Side-chain substitutions in a minibinder against 3-hydroxylacyl-ACP dehydratase

The target was 3-hydroxylacyl-ACP dehydratase from Guyparkeria, or possibly one domain of it. Its site combined a β-strand, part of a helix and several surrounding loops. All structures and outcomes described here came from computational prediction, and none was measured in an experiment.

Target sequence: MPTDLTSLDGPAICKRLPHHGDVCQIERIVSADETRLVAETRAHQRDDNPLCVGGQLGAFAGVEMAGQSMALHLALQSNDNAPAGEGMITRASGLNPRVERLDELPGPLRITVTCEAHAGEMARYGFTLEHERAVILDGGLSVWLTNGI

Starting minibinder, 93 residues: GLPSEVELLRVEGAKNPIYKFILHDNKAYFQAMGKEPIFLGKAEADDSAIEKIVEKASKLLDKYGVSEKDKKEFLEIVREVLKERVEELKALQ

Co-folded model of the target and the binder:
Amino acid sequence: MPTDLTSLDGPAICKRLPHHGDVCQIERIVSADETRLVAETRAHQRDDNPLCVGGQLGAFAGVEMAGQSMALHLALQSNDNAPAGEGMITRASGLNPRVERLDELPGPLRITVTCEAHAGEMARYGFTLEHERAVILDGGLSVWLTNGI
Amino acid sequence: GLPSEVELLRVEGAKNPIYKFILHDNKAYFQAMGKEPIFLGKAEADDSAIEKIVEKASKLLDKYGVSEKDKKEFLEIVREVLKERVEELKALQ
Repeated sequence: MPTDLTSLDGPAICKRLPHHGDVCQIERIVSADETRLVAETRAHQRDDNPLCVGGQLGAFAGVEMAGQSMALHLALQSNDNAPAGEGMITRASGLNPRVERLDELPGPLRITVTCEAHAGEMARYGFTLEHERAVILDGGLSVWLTNGI
Repeated sequence: GLPSEVELLRVEGAKNPIYKFILHDNKAYFQAMGKEPIFLGKAEADDSAIEKIVEKASKLLDKYGVSEKDKKEFLEIVREVLKERVEELKALQ
């Protein structure tokens, strides 16, 4: 990894993702290694979060936070920026929410993604989303890298 | 209550960067970012609903200007997810 990842700010992190600007949910990389990335965010507290529906940010917005963390981990492993193109297709499954919504939770959320398998254009990750050291959502992610990685 | 299991698919598109196919309690939905989900149909213990659900999703992707290449790729995965659920439902009979 050519850059000190823990010193990157939100905009610098988001430039490494296939989609930018307001859609980006990740604000800080806490740690990363060859199998795992831990990220942190307060994006759930933003009134202008584009994932809100009816003024609320539902628990499954955490799936997008996990997916972006996975995409970031994949990008760092390839030593490439996220490619231009039509992006990734992500399947989330086995989701276990413990809260109904995120927008009222005070303080940061912590996202942990762990690579469980990576072969060719397919990868599988497990993830947890935590608030105050309690898991509020966990599940699995599978990704197909469709148009340039 | 909170759902205990959800399957979500995510694809970037030309007008709205996040589109989701959601399968929850065997009910299929399409959701564009920031919008309410749209019901597409229910998976059964046979293949009868699959192409109807896919056709509805296809029309919604067209509405949002998704390229034919991305639409084909997204819908192929939707079919795979639905076929897997049909097999799971058959195994419960």

The target's strand ran from M88 to S93, its helix supplied F60, V63 and E64, and its loops contributed H19, V23, P50, L51 and L95. The binder met this surface with its first strand (V6, E7, L8, R10), I18 on its second strand, a loop carrying M33 and E36, and its second helix (I77, V81, E84). Each step was made on the best design so far, called the incumbent, and compared with it. Substitutions were carried forward only when they produced a new incumbent.

1. E7F, in the binder's first strand, was predicted to be neutral. Glutamate had formed a salt bridge with the target's R91, whereas phenylalanine packed against it. The binder's E5 took up a salt bridge to R91, which may have compensated. The starting design remained the incumbent.

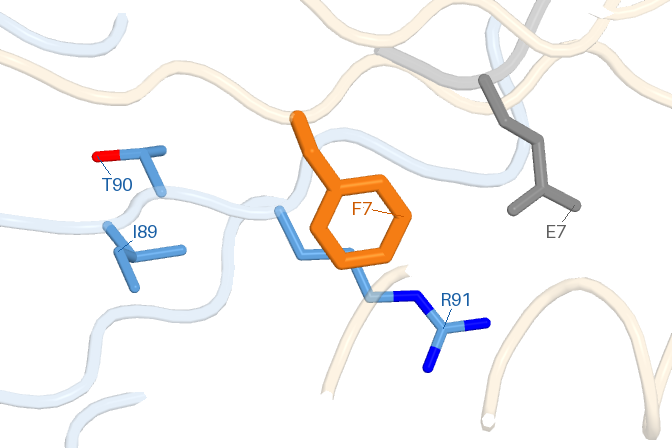
E7F near target I89, T90 and R91, with the old binder laid onto the new pose, the old side chain in gray, the new one in orange and target residues in blue. Each close-up shows one of several predicted models, with close polar atoms joined by dashes; the text goes by what most predictions agree on, which may be fewer bonds.

2. R10T, on the same strand, was predicted to boost binding and gave a new incumbent. Arginine had hydrogen-bonded to target H19 and paired with target E64. Threonine gave up both, but its backbone bonded to that of target T90, and binder L8 gained packing on target F60. Threonine's β-branched side chain favors an extended backbone, which may have helped the two strands pair.

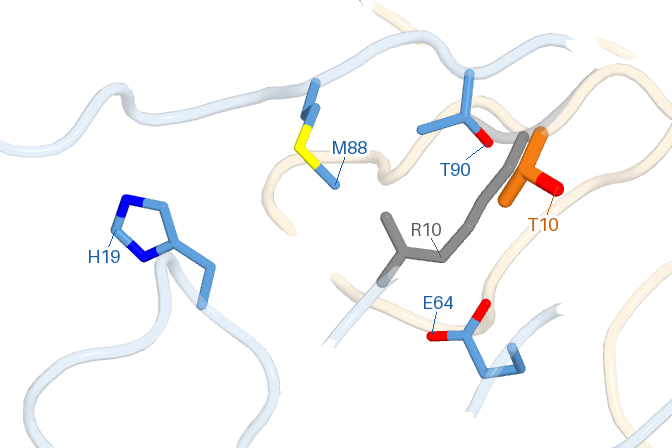
R10T with target H19, E64, M88 and T90.

3. Together, T10D and the loop substitution N16S were expected to hurt. Aspartate hydrogen-bonded to target H19 and changed its backbone partner from target T90 to M88, while serine lost asparagine's faint contact with H19. Aspartate's poor fit to strands was a possible cause, but neither substitution was tested alone.

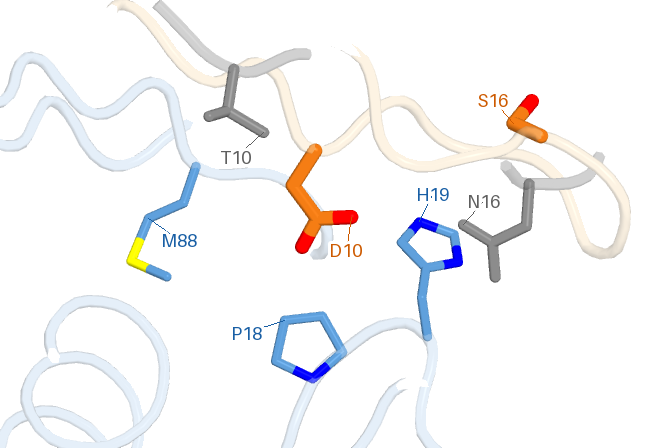
T10D and N16S near target P18, H19 and M88, with the old binder laid onto the new pose.

4. Q31Y, in the third strand, was predicted to destabilize the complex severely. Glutamine had only grazed target V53, and tyrosine reached a hydrogen bond with the backbone of target L51. Binder K20 also gained a salt bridge to target E64, but binder L8 lost its packing on target F60 and L95. The polar gains apparently could not repay that hydrophobic loss.

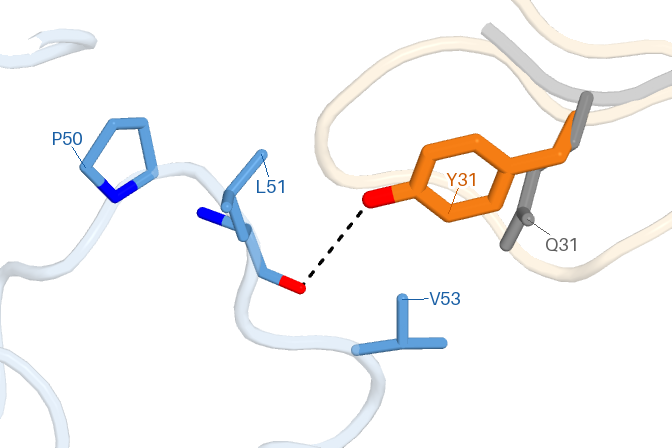
Q31Y beside target P50, L51 and V53.

5. The loop substitution M33S was predicted to diminish binding greatly. Methionine had rested on the target's V23, P50 and L51, whereas serine scarcely reached the last two. The pose shifted, and binder L8 left target L95. A short polar side chain seemed unable to cover this nonpolar patch.

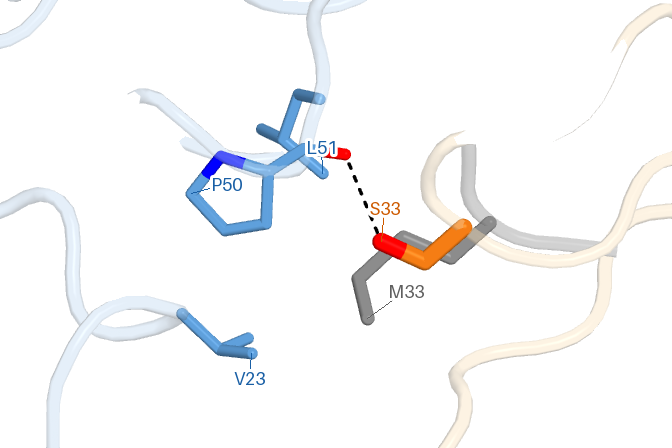
M33S with target V23, P50 and L51.

6. At another loop position, E12M was expected to make little difference, and the incumbent stood. Methionine kept glutamate's packing on target H19, added packing on target G67 and made a backbone hydrogen bond with target M88. These additions brought no clear advantage, for reasons the contacts did not reveal.

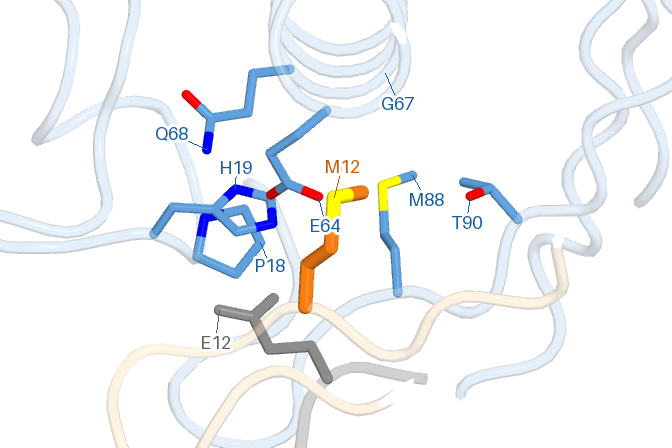
E12M among target residues including H19, G67 and M88.

7. E12F was predicted to be deleterious. Where glutamate had packed on target H19, phenylalanine also lay against the target's G67, M88 and T90 and bonded to the M88 backbone. Binder L8, however, lost target F60. The rigid ring may have disturbed neighboring packing in a way that flexible methionine had not.

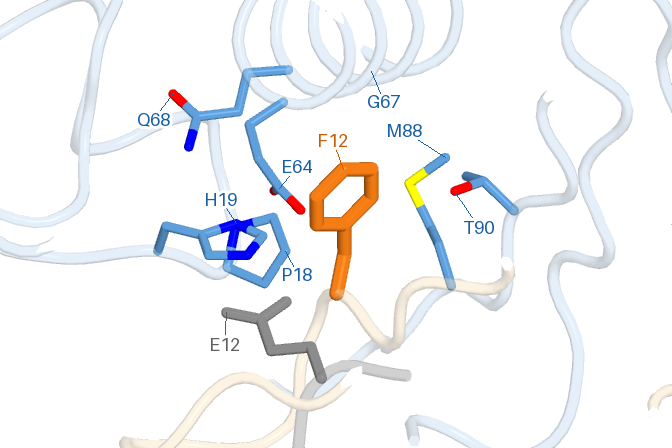
E12F among target residues including H19, G67, M88 and T90.

8. Combining P3D, in a loop, with L8D, in the first strand, was expected to hurt badly. Proline had made no lasting contact, but leucine had packed on the target's F60, V63 and L95 and shared a backbone hydrogen bond with its A92. The variant could not be placed reliably on the target. A charge facing that hydrophobic patch was the likelier cause, although the two effects were not separated.

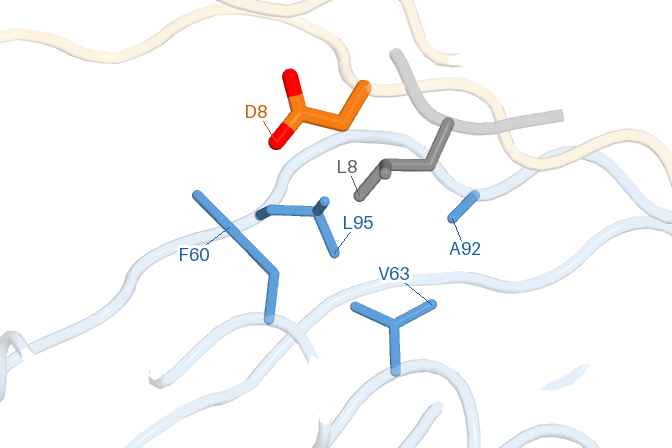
L8D with target F60, V63, A92 and L95.

9. T10R with the loop substitution G13A was predicted to diminish binding. Arginine regained its salt bridge to target E64 and kept the backbone bond to target T90. Alanine brushed the target's E86 and G87, where glycine had made no steady contact. The result agreed with the preference for threonine in step 2, though G13A could have contributed.

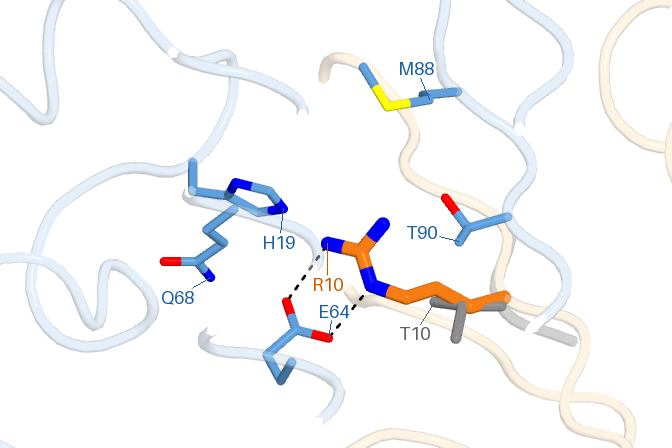
T10R near target H19, E64 and T90.

10. M33R was predicted to be strongly deleterious. Arginine still packed on the target's V23 and P50 but lost methionine's contact with its L51. Taken with the serine result, this suggested that length was not enough and that the patch favored a side chain nonpolar to its tip.

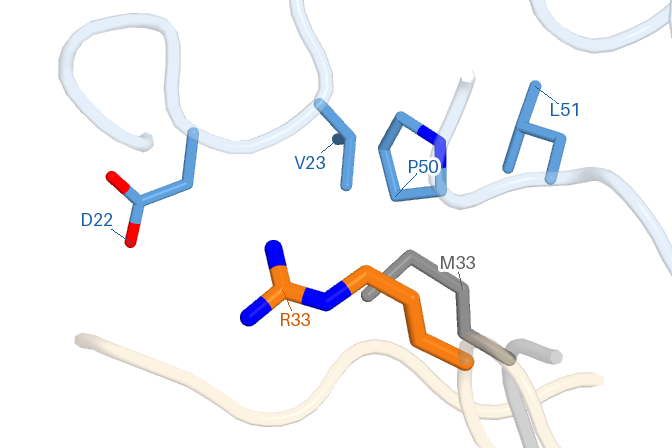
M33R beside target D22, V23, P50 and L51.

11. In the second strand, I18L was predicted to destabilize the complex. Both isomers packed on target V23, so the contacts did not explain the difference. Isoleucine's β-branching may have suited the strand better.

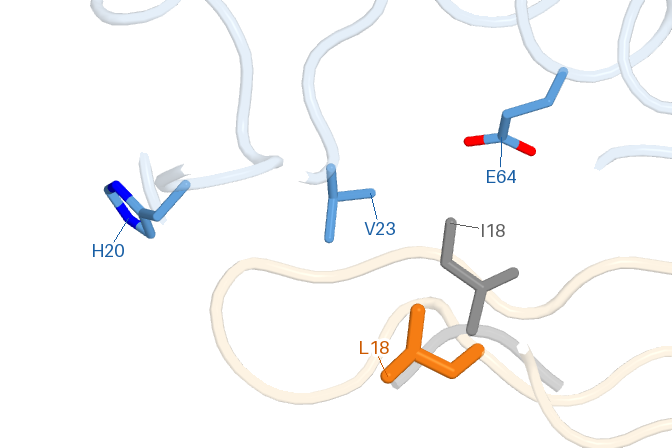
I18L with target H20, V23 and E64.

12. L8I was predicted to be beneficial and joined R10T in the incumbent. Isoleucine retained the packing on target F60 and L95 and the backbone bond to target A92, while giving up target V63. With no contact added, the gain may have come from a better fit or from isoleucine's preference for strands.

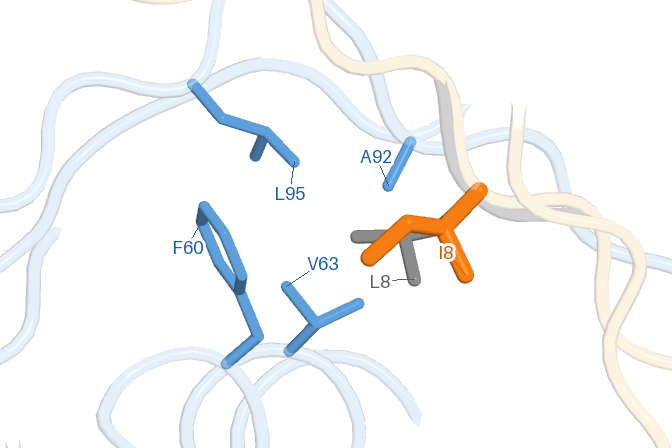
L8I with target F60, V63, A92 and L95.

13. Next along the strand, L9F was expected to hurt. Phenylalanine packed on target R91 as leucine had, but R91 lost its packing with binder V81 and its salt bridge with binder E84. The larger ring probably interfered with the second helix's access to that arginine.

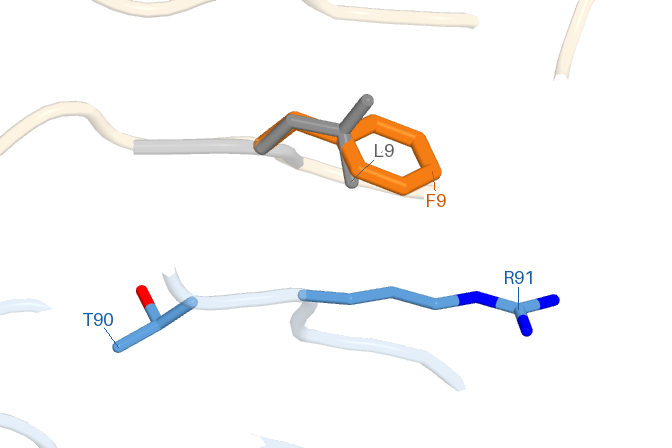
L9F beside target T90 and R91.

14. T10M was predicted to diminish binding. Methionine kept the backbone bond to target T90 and added packing on it and on target V63. Meanwhile, binder L9 replaced binder V11 against target I89. Like arginine and aspartate, methionine lacked threonine's compact β-branched shape, which may have mattered more than extra contact.

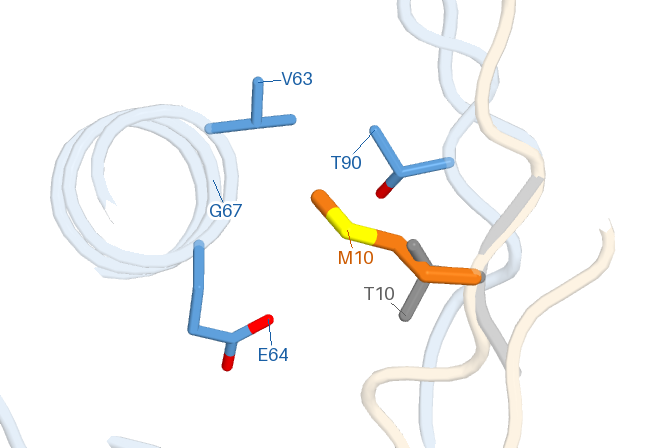
T10M among target V63, E64, G67 and T90.

15. G34F, in a loop, and D70H, in the second helix, were jointly predicted to be deleterious. Both original residues had touched the target only lightly. Phenylalanine now packed on target L51, and histidine packed on target E86 and hydrogen-bonded to target T146. Binder I18 lost its packing on target E64, but the setback could not be assigned to either substitution.

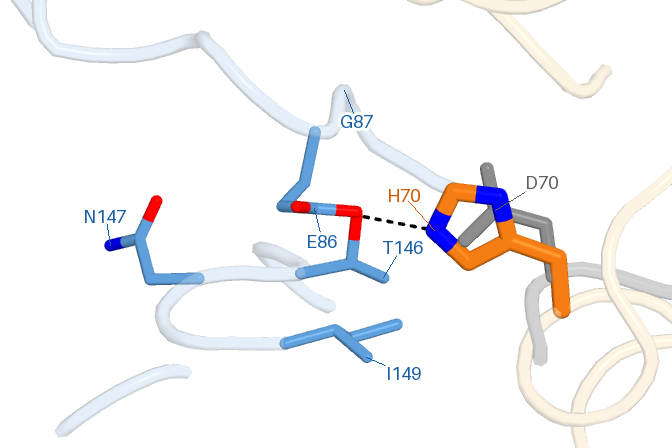
D70H near target E86, G87, T146 and N147.

16. V11W, in the loop after the first strand, was predicted to be neutral and was not kept. Valine and tryptophan both packed on target I89. The position seemed to have room for bulk without rewarding it.

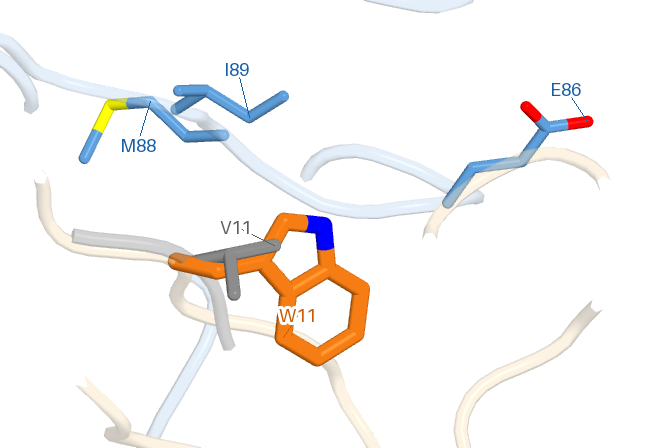
V11W with target E86, M88 and I89.

17. In the second helix, E84D was expected neither to help nor to hurt, leaving the incumbent in place. The shorter acid lost the salt bridge to target R91, and binder E12 lost a hydrogen bond to target H19. Neither interaction appeared essential, perhaps because water competes well for such polar groups.

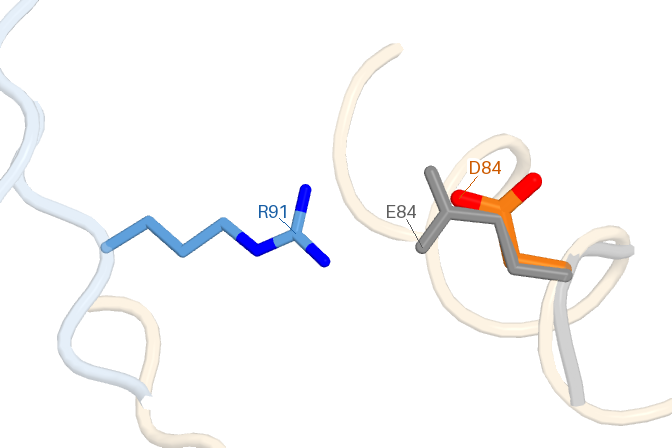
E84D beside target R91.

18. E7V, in the first strand, together with F74S, in the second helix, was predicted to stabilize the complex, and both entered the incumbent. Valine gave up the salt bridge to target R91 and only skimmed the target's strand, while serine packed on target I89 as phenylalanine had. The pose shifted: binder I8 left the target's F60, A92 and L95, binder S4 reached F60, and binder E5 engaged the target's R91 and S93. The benefit plausibly arose from this rearrangement, with neither substitution's share isolated.

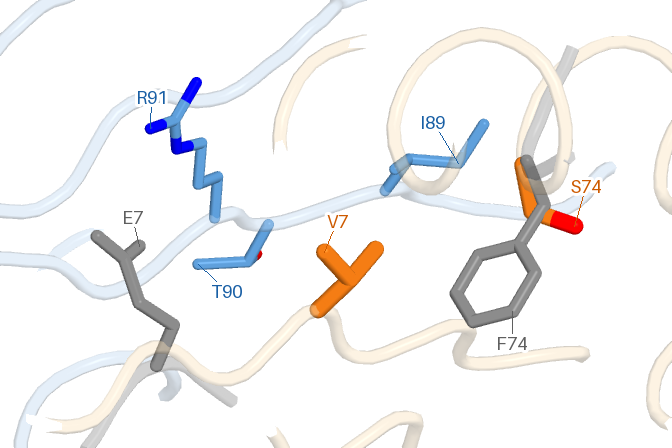
E7V and F74S near target I89, T90 and R91, with the old binder laid onto the new pose.

The best design of the series carried E7V, L8I, R10T and F74S. It was predicted to bind far better than the start, and its interface was modelled with confidence.

Final sequence: GLPSEVVILTVEGAKNPIYKFILHDNKAYFQAMGKEPIFLGKAEADDSAIEKIVEKASKLLDKYGVSEKDKKESLEIVREVLKERVEELKALQ

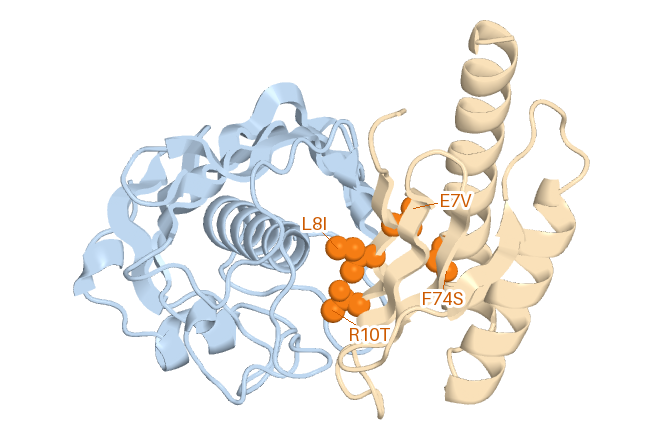
The whole final complex, with the target in pale blue, the binder in pale orange and the side chains that differ from the start as orange spheres.

Overall, the predictions favored a binder strand paired backbone to backbone with the target's strand. In the final pose, binder V6, I8 and T10 bonded to target A92, T90 and M88 respectively, a register two residues away from the earlier one. β-branched side chains did best here: isoleucine at position 8, threonine at 10 and, in company with F74S, valine at 7.

The predictions also favored nonpolar cover for two patches. The target's F60 and L95 were finally covered by binder V6, assisted by S4. The target's V23, P50 and L51 were best served by methionine at binder position 33, with isoleucine at 18 alongside. The binder's second helix completed the interface, with I77 on target I89, R91 and W144 and V81 on R91. Binder E5 and E84 supplied acidic partners for that arginine, although individual salt bridges to it appeared dispensable.

The changes to avoid, by these predictions, were polar or charged residues facing either hydrophobic patch, long side chains at binder position 10, and aromatic rings at binder positions 9, 12 and 31. Each of those rings touched the target, but each came with the loss of an existing contact elsewhere.